Mutations in a nanobody designed against a bacterial aldehyde dehydrogenase domain-containing protein

The target, a bacterial aldehyde dehydrogenase domain-containing protein or possibly one domain of it: MKYIFNPMTESITVDIDKLGDNPQQFTLEAGAIEEFKDGIADIIRDAIADKMLWANYPSDKNRDKRMKELHKLIEVTPDES

The starting binder, a 118-residue nanobody (VHH): EVQLVESGGGLVQAGGSLRLSCAASGSTFSSLLRRWYRQAPGKQRELVASIMVVMPPTYVDSVKGRFTISRDNAENTLYLQMNSLKPEDTAVYYCWDFDSSSRELEYWGQGTQVTVSS

The site on the target combined helix residues (Met52, Leu53, Asn56, Arg66, Glu69, Leu70, Lys72, Leu73), strand residues (Phe5, Ile33) and loop residues (Pro7, Tyr57, Glu75 to Asp79, Ser81). Numbering is sequential along each chain and follows no antibody scheme. All structures and binding effects described here were predicted, not measured. Each mutant was made from, and compared with, the best design up to that point, called the parent sequence. The starting nanobody had no reliably modelled position on the target.

V54I + P56Y, both in CDR2, underperformed the starting design in silico. Isoleucine lengthened a branched side chain, and tyrosine replaced a backbone-restraining proline with a large aromatic group. Neither design could be placed with confidence, so no contact explained the difference, and the mutations were dropped.

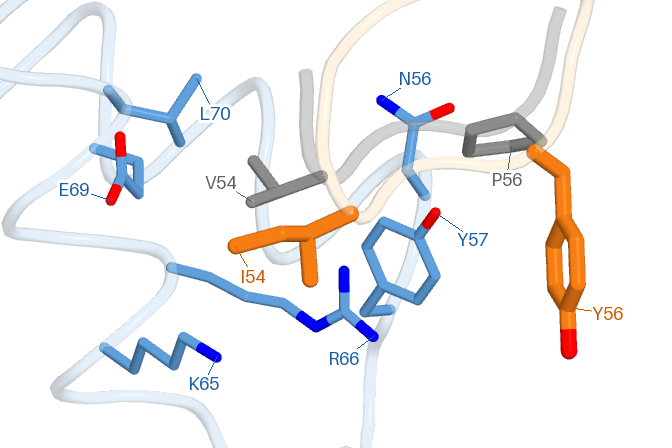
V54I + P56Y, with old side chains in gray, new ones in orange, and target Asn56, Tyr57, Lys65, Arg66, Glu69 and Leu70 in blue. Dashes in these pictures mark polar contacts in a single prediction; the text goes by what most predictions agree on, which may be fewer bonds.

F98Y, in CDR3, decreased predicted affinity and was not kept. The only chemical difference was a hydroxyl at the tip of the ring. Such a group can be costly to bury without a partner, although neither model was certain enough to show whether that happened.

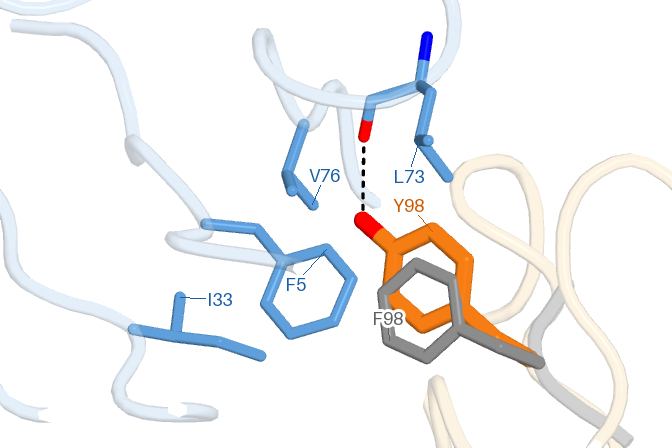
F98Y with target Phe5, Ile33, Leu73 and Val76.

The mutant P56F + S102H was predicted to bind more weakly than the parent sequence. It brought larger, aromatic side chains into CDR2 and CDR3. The binding mode was unresolved before and after, and the loss could not be assigned to either mutation.

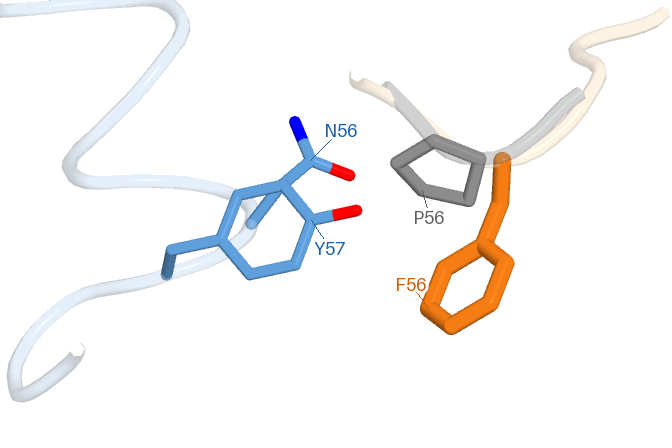
P56F beside target Asn56 and Tyr57.

E106Q left predicted affinity about the same. This CDR3 mutation removed a negative charge while preserving the size of the side chain. The nanobody still lacked a dependable placement, and the starting design remained the parent sequence.

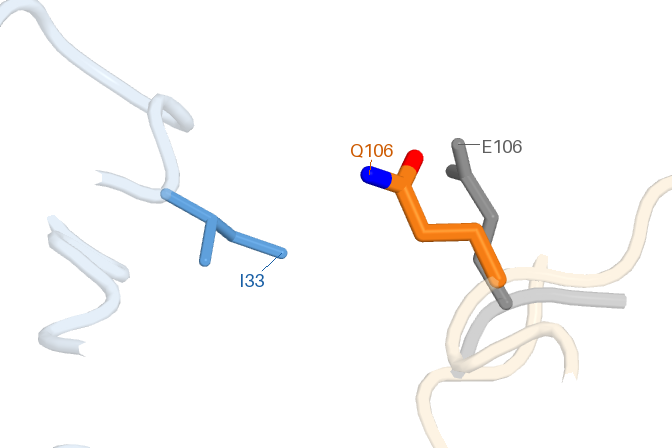
E106Q shown with target Ile33.

M55I + S100V was predicted to be harmful. A flexible methionine in CDR2 and a small polar serine in CDR3 both became beta-branched hydrophobic residues. There was no trustworthy interface on either side of the comparison from which to read a cause.

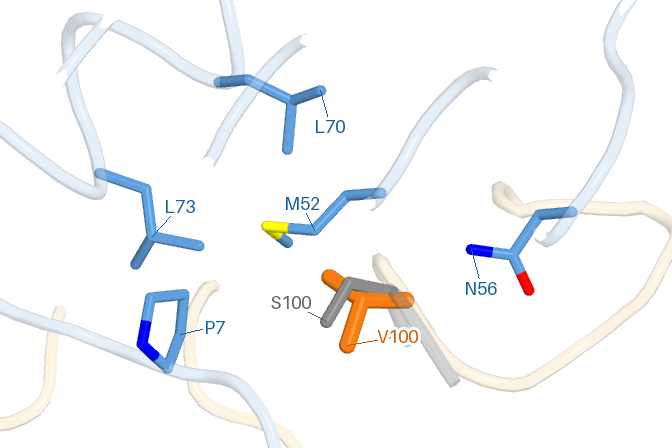
S100V in overlaid models, with target Pro7, Met52, Asn56, Leu70 and Leu73.

With S100A + L105D, predicted affinity decreased. These CDR3 mutations removed a hydroxyl at one position and exchanged a hydrophobic side chain for a carboxylate at the other. The docking remained uncertain, leaving the result unexplained, and neither was carried forward.

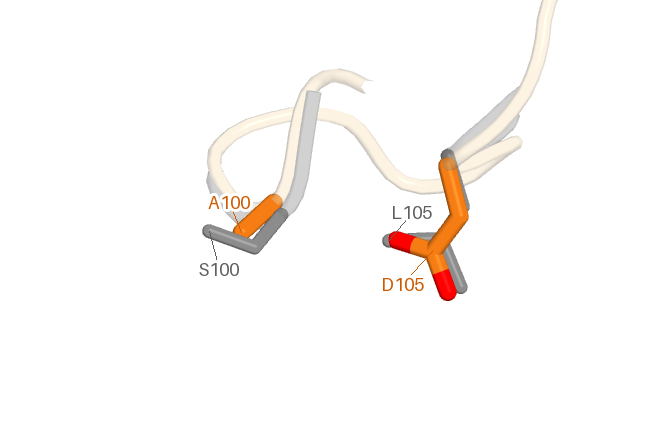
S100A + L105D in overlaid models, with no target residue close enough to draw.

S100G + S101Q outperformed the parent sequence in silico by a wide margin. Where the serine version had no defined contacts, this nanobody settled into a credible binding mode. The backbone of its Gly100 hydrogen-bonded to the backbone of target Thr77, and Gln101 did the same with target Asp79. Since these were main-chain bonds, the mutations may have helped CDR3 take a shape that could lie along the target loop, although their separate contributions were unknown. This mutant became the parent sequence.

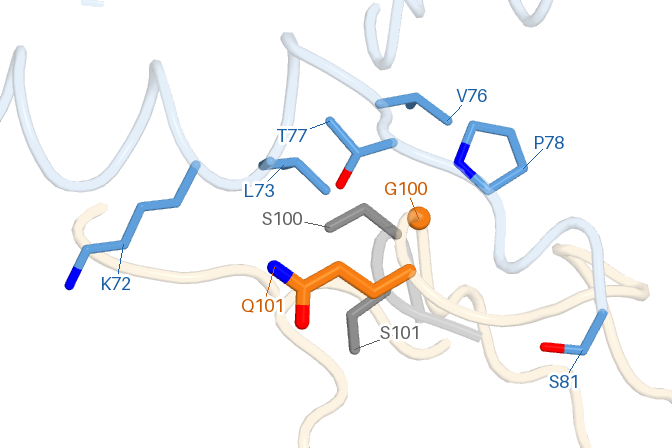
S100G + S101Q with target Lys72, Leu73, Val76, Thr77, Pro78 and Ser81.

L33F + M52Y was predicted to bind far more weakly. In the parent sequence, Leu33 of CDR1 lay against target Phe5 and Leu73, while the binder's Met52, in CDR2, touched the target's Met52 and Leu73. With aromatic rings at both positions, the defined binding mode was lost. This hydrophobic patch may have had room for adaptable aliphatic chains but not for one or both rigid rings.

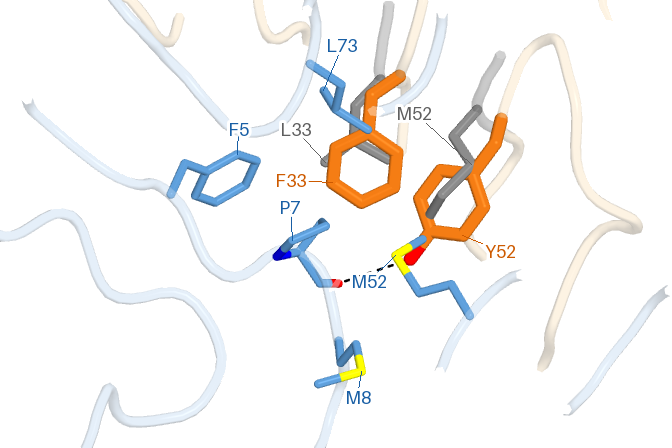
L33F + M52Y with target Phe5, Pro7, Met8, Met52 and Leu73.

V54I + Q101L sharply decreased predicted affinity. Binder Val54 had nestled against Arg66, Glu69 and Leu70 of a target helix, with its backbone hydrogen-bonded to target Tyr57 and Arg66, and Gln101 had paired with the backbone of target Asp79. The mutant could not be placed reliably. Even one extra carbon at position 54 might have pushed the backbone away from its partners, but the leucine could also have been responsible.

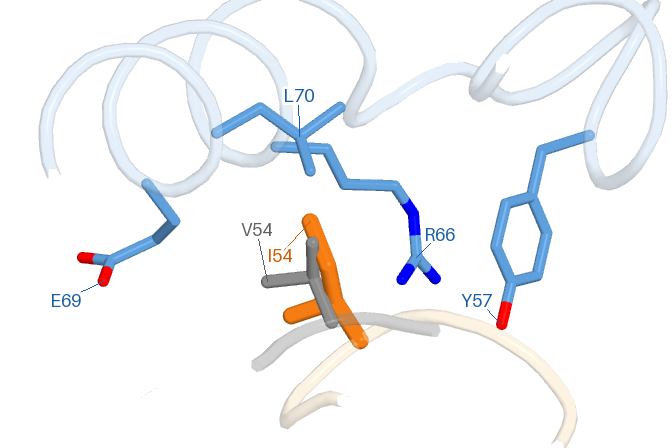
V54I among target Tyr57, Arg66, Glu69 and Leu70.

The mutant L32F + V54F underperformed heavily in silico. Leu32 of CDR1 had rested on target Lys72 and Leu73, just along the helix from the residues touching binder Val54. No convincing complex remained once both were phenylalanine. Crowding against the helix was a plausible cause, though it could not be traced to one position.

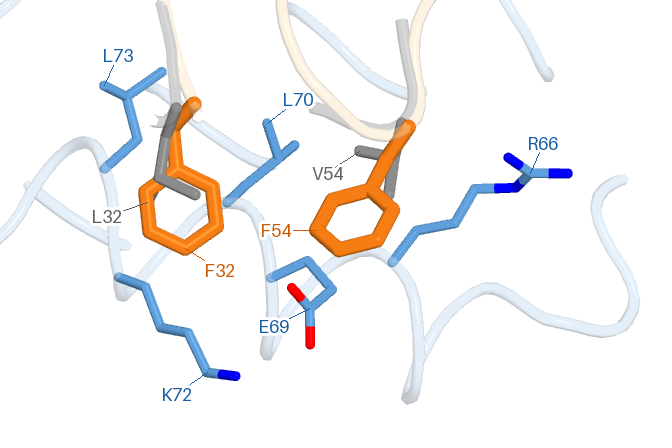
L32F + V54F overlaid on the parent complex, with target Arg66, Glu69, Leu70, Lys72 and Leu73.

F29S, in CDR1, was predicted to be helpful. Neither the phenylalanine nor the serine made a persistent contact with the target, so the interface did not explain the gain. An indirect effect on the shape of CDR1 was one possibility. The mutation joined S100G + S101Q in the parent sequence.

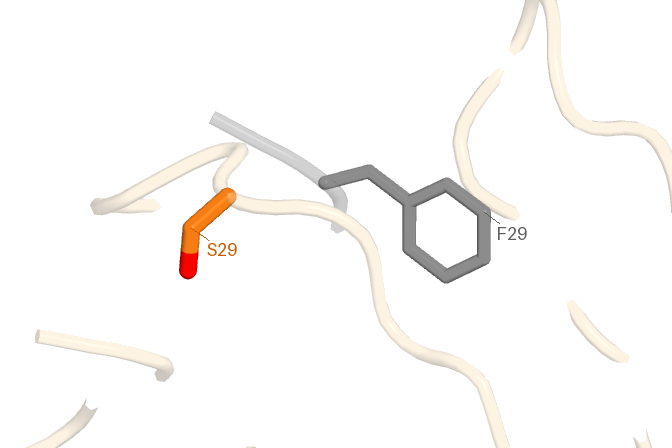
F29S in overlaid models, with no target residue near enough to show.

F98M caused a large decrease in predicted affinity. Binder Phe98 had sat in a hydrophobic cluster of target Phe5, Ile33, Leu73 and Val76, where strand, helix and loop residues met. With methionine there, the nanobody no longer docked with confidence. Because this mutation stood alone, it suggested that hydrophobicity was not enough and that the cluster favored a broad, flat ring. The earlier F98Y result was consistent with a preference for a wholly nonpolar one.

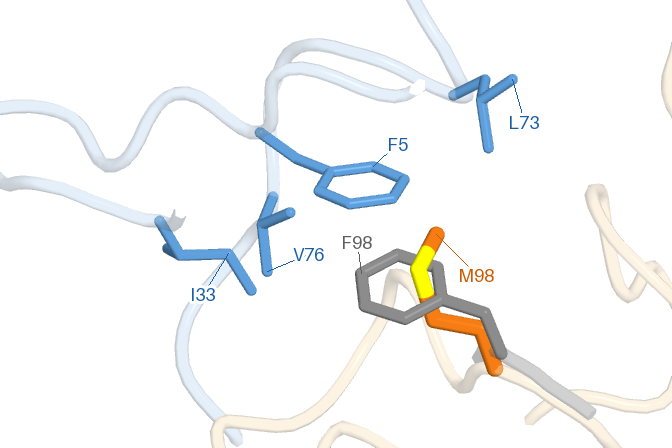
F98M among target Phe5, Ile33, Leu73 and Val76.

R35I + F98H was predicted to be very harmful. Arg35 of CDR1 had donated a hydrogen bond to the backbone of target Pro7, which an isoleucine side chain cannot do. Histidine kept a ring at position 98 but offered the hydrophobic cluster a smaller, more polar one. Either change could have accounted for the mutant's uncertain placement.

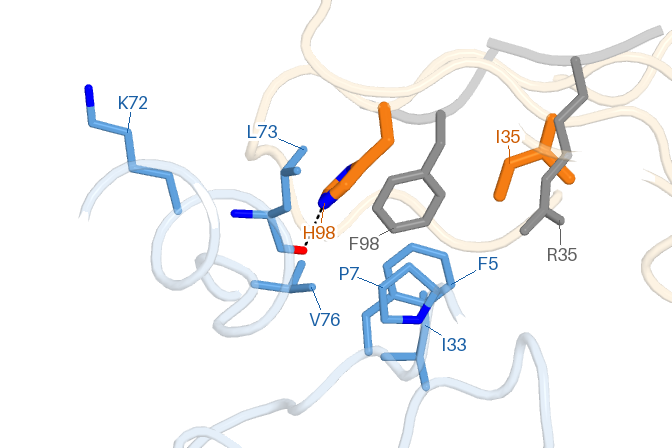
R35I + F98H with target Phe5, Pro7, Ile33, Lys72, Leu73 and Val76.

With V53L + F98L, the nanobody was predicted to bind much more weakly. Val53 of CDR2 had leaned on target Glu69 and Phe98 on the hydrophobic cluster, whereas the mutant had no well-defined interface. Leucine, like methionine, may have been a poor substitute for the ring, although the longer side chain at position 53 could have contributed.

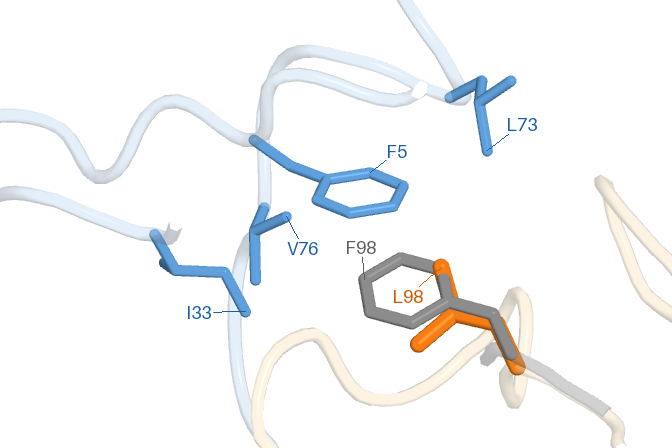
F98L overlaid on the parent complex, with target Phe5, Ile33, Leu73 and Val76.

V54N + S102D fell far short of the parent sequence in silico. Asparagine put a polar amide where valine had met the target helix, including Leu70. Binder Ser102 had shared a main-chain hydrogen bond with target Asp79, so an aspartate there would have brought two negative charges close together. The binding mode became unresolved, perhaps through poorer packing, repulsion or both.

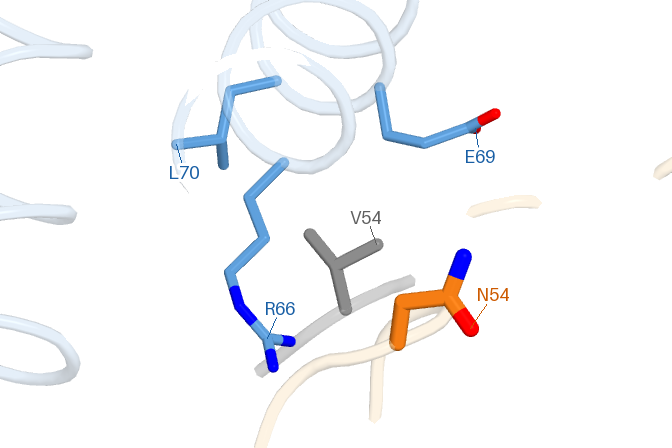
V54N beside target Arg66, Glu69 and Leu70.

For F98I + R103Y, predicted affinity decreased steeply. Isoleucine removed the ring from the hydrophobic cluster, and tyrosine removed the positive charge of binder Arg103, which had lain against the acidic target Asp79. No reliable contacts could be assigned to the mutant. Given F98M, losing the ring was a likely contributor, while the role of the charge was not isolated.

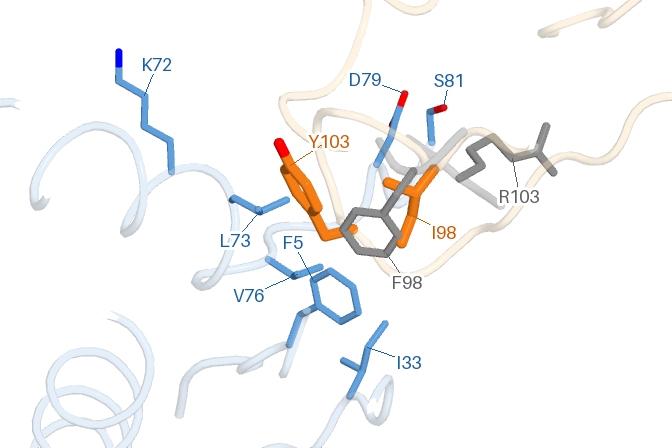
F98I + R103Y overlaid on the parent complex, with target Phe5, Ile33, Lys72, Leu73, Val76, Asp79 and Ser81.

S31F + G100P was predicted to bind more tightly than the parent sequence. Position 31, in CDR1, made no lasting target contact as either serine or phenylalanine. Pro100 kept glycine's main-chain hydrogen bond with target Thr77 and added packing against target Leu73 and Val76, although binder Gln101 lost its backbone bond with target Asp79. The proline ring may have covered more hydrophobic surface while stiffening CDR3, but an indirect contribution from Phe31 could not be excluded. Both mutations were kept.

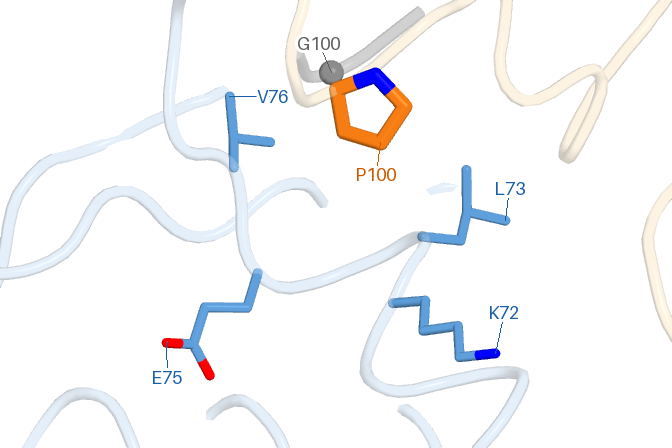
G100P with target Lys72, Leu73, Glu75 and Val76.

This mutant was the best design overall, differing from the start by F29S + S31F + S100P + S101Q. It far outperformed the starting nanobody in silico, and its interface was predicted with moderate confidence.

Final sequence: EVQLVESGGGLVQAGGSLRLSCAASGSTSSFLLRRWYRQAPGKQRELVASIMVVMPPTYVDSVKGRFTISRDNAENTLYLQMNSLKPEDTAVYYCWDFDPQSRELEYWGQGTQVTVSS

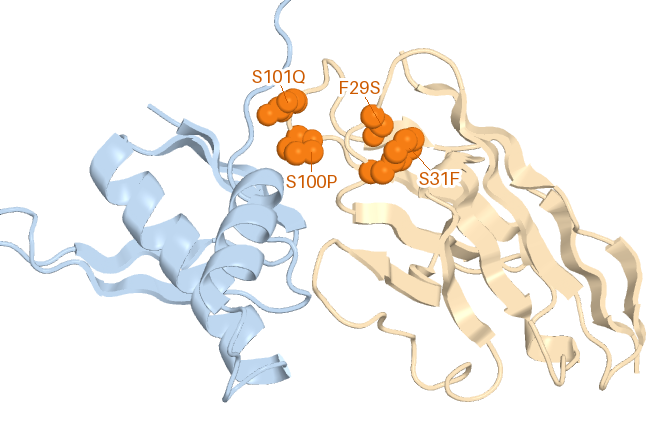
The whole final complex, with the target in pale blue, the binder in pale orange and side chains that differ from the start as orange spheres.

Taken together, the predictions favored a binder that covered the hydrophobic surface around target Leu73 with closely fitting side chains. Phenylalanine at binder position 98 was the clearest preference, since every mutant that replaced it underperformed. Binder Leu32, Leu33 and Met52 completed that patch, and Arg35 reached the backbone of target Pro7. In CDR2, the small Val53 and Val54 met the target helix, while Met55 and Pro56 lay around target Asn56. These supporting positions were only mutated in pairs, so their individual preferences were less certain.

Along the target loop from Val76 to Asp79, the predictions favored main-chain hydrogen bonds from binder positions 100 and 102, with nonpolar packing from Pro100 and Leu105. Glycine and then proline at position 100 accompanied predicted gains, with glutamine at 101, and serine was preferred to phenylalanine at the noncontacting position 29. The changes to avoid, on this computed evidence, were replacing Phe98, adding bulk at binder positions 32, 33 and 52 to 54, making position 54 polar, removing Arg35 or Arg103, and placing an acidic side chain next to target Asp79.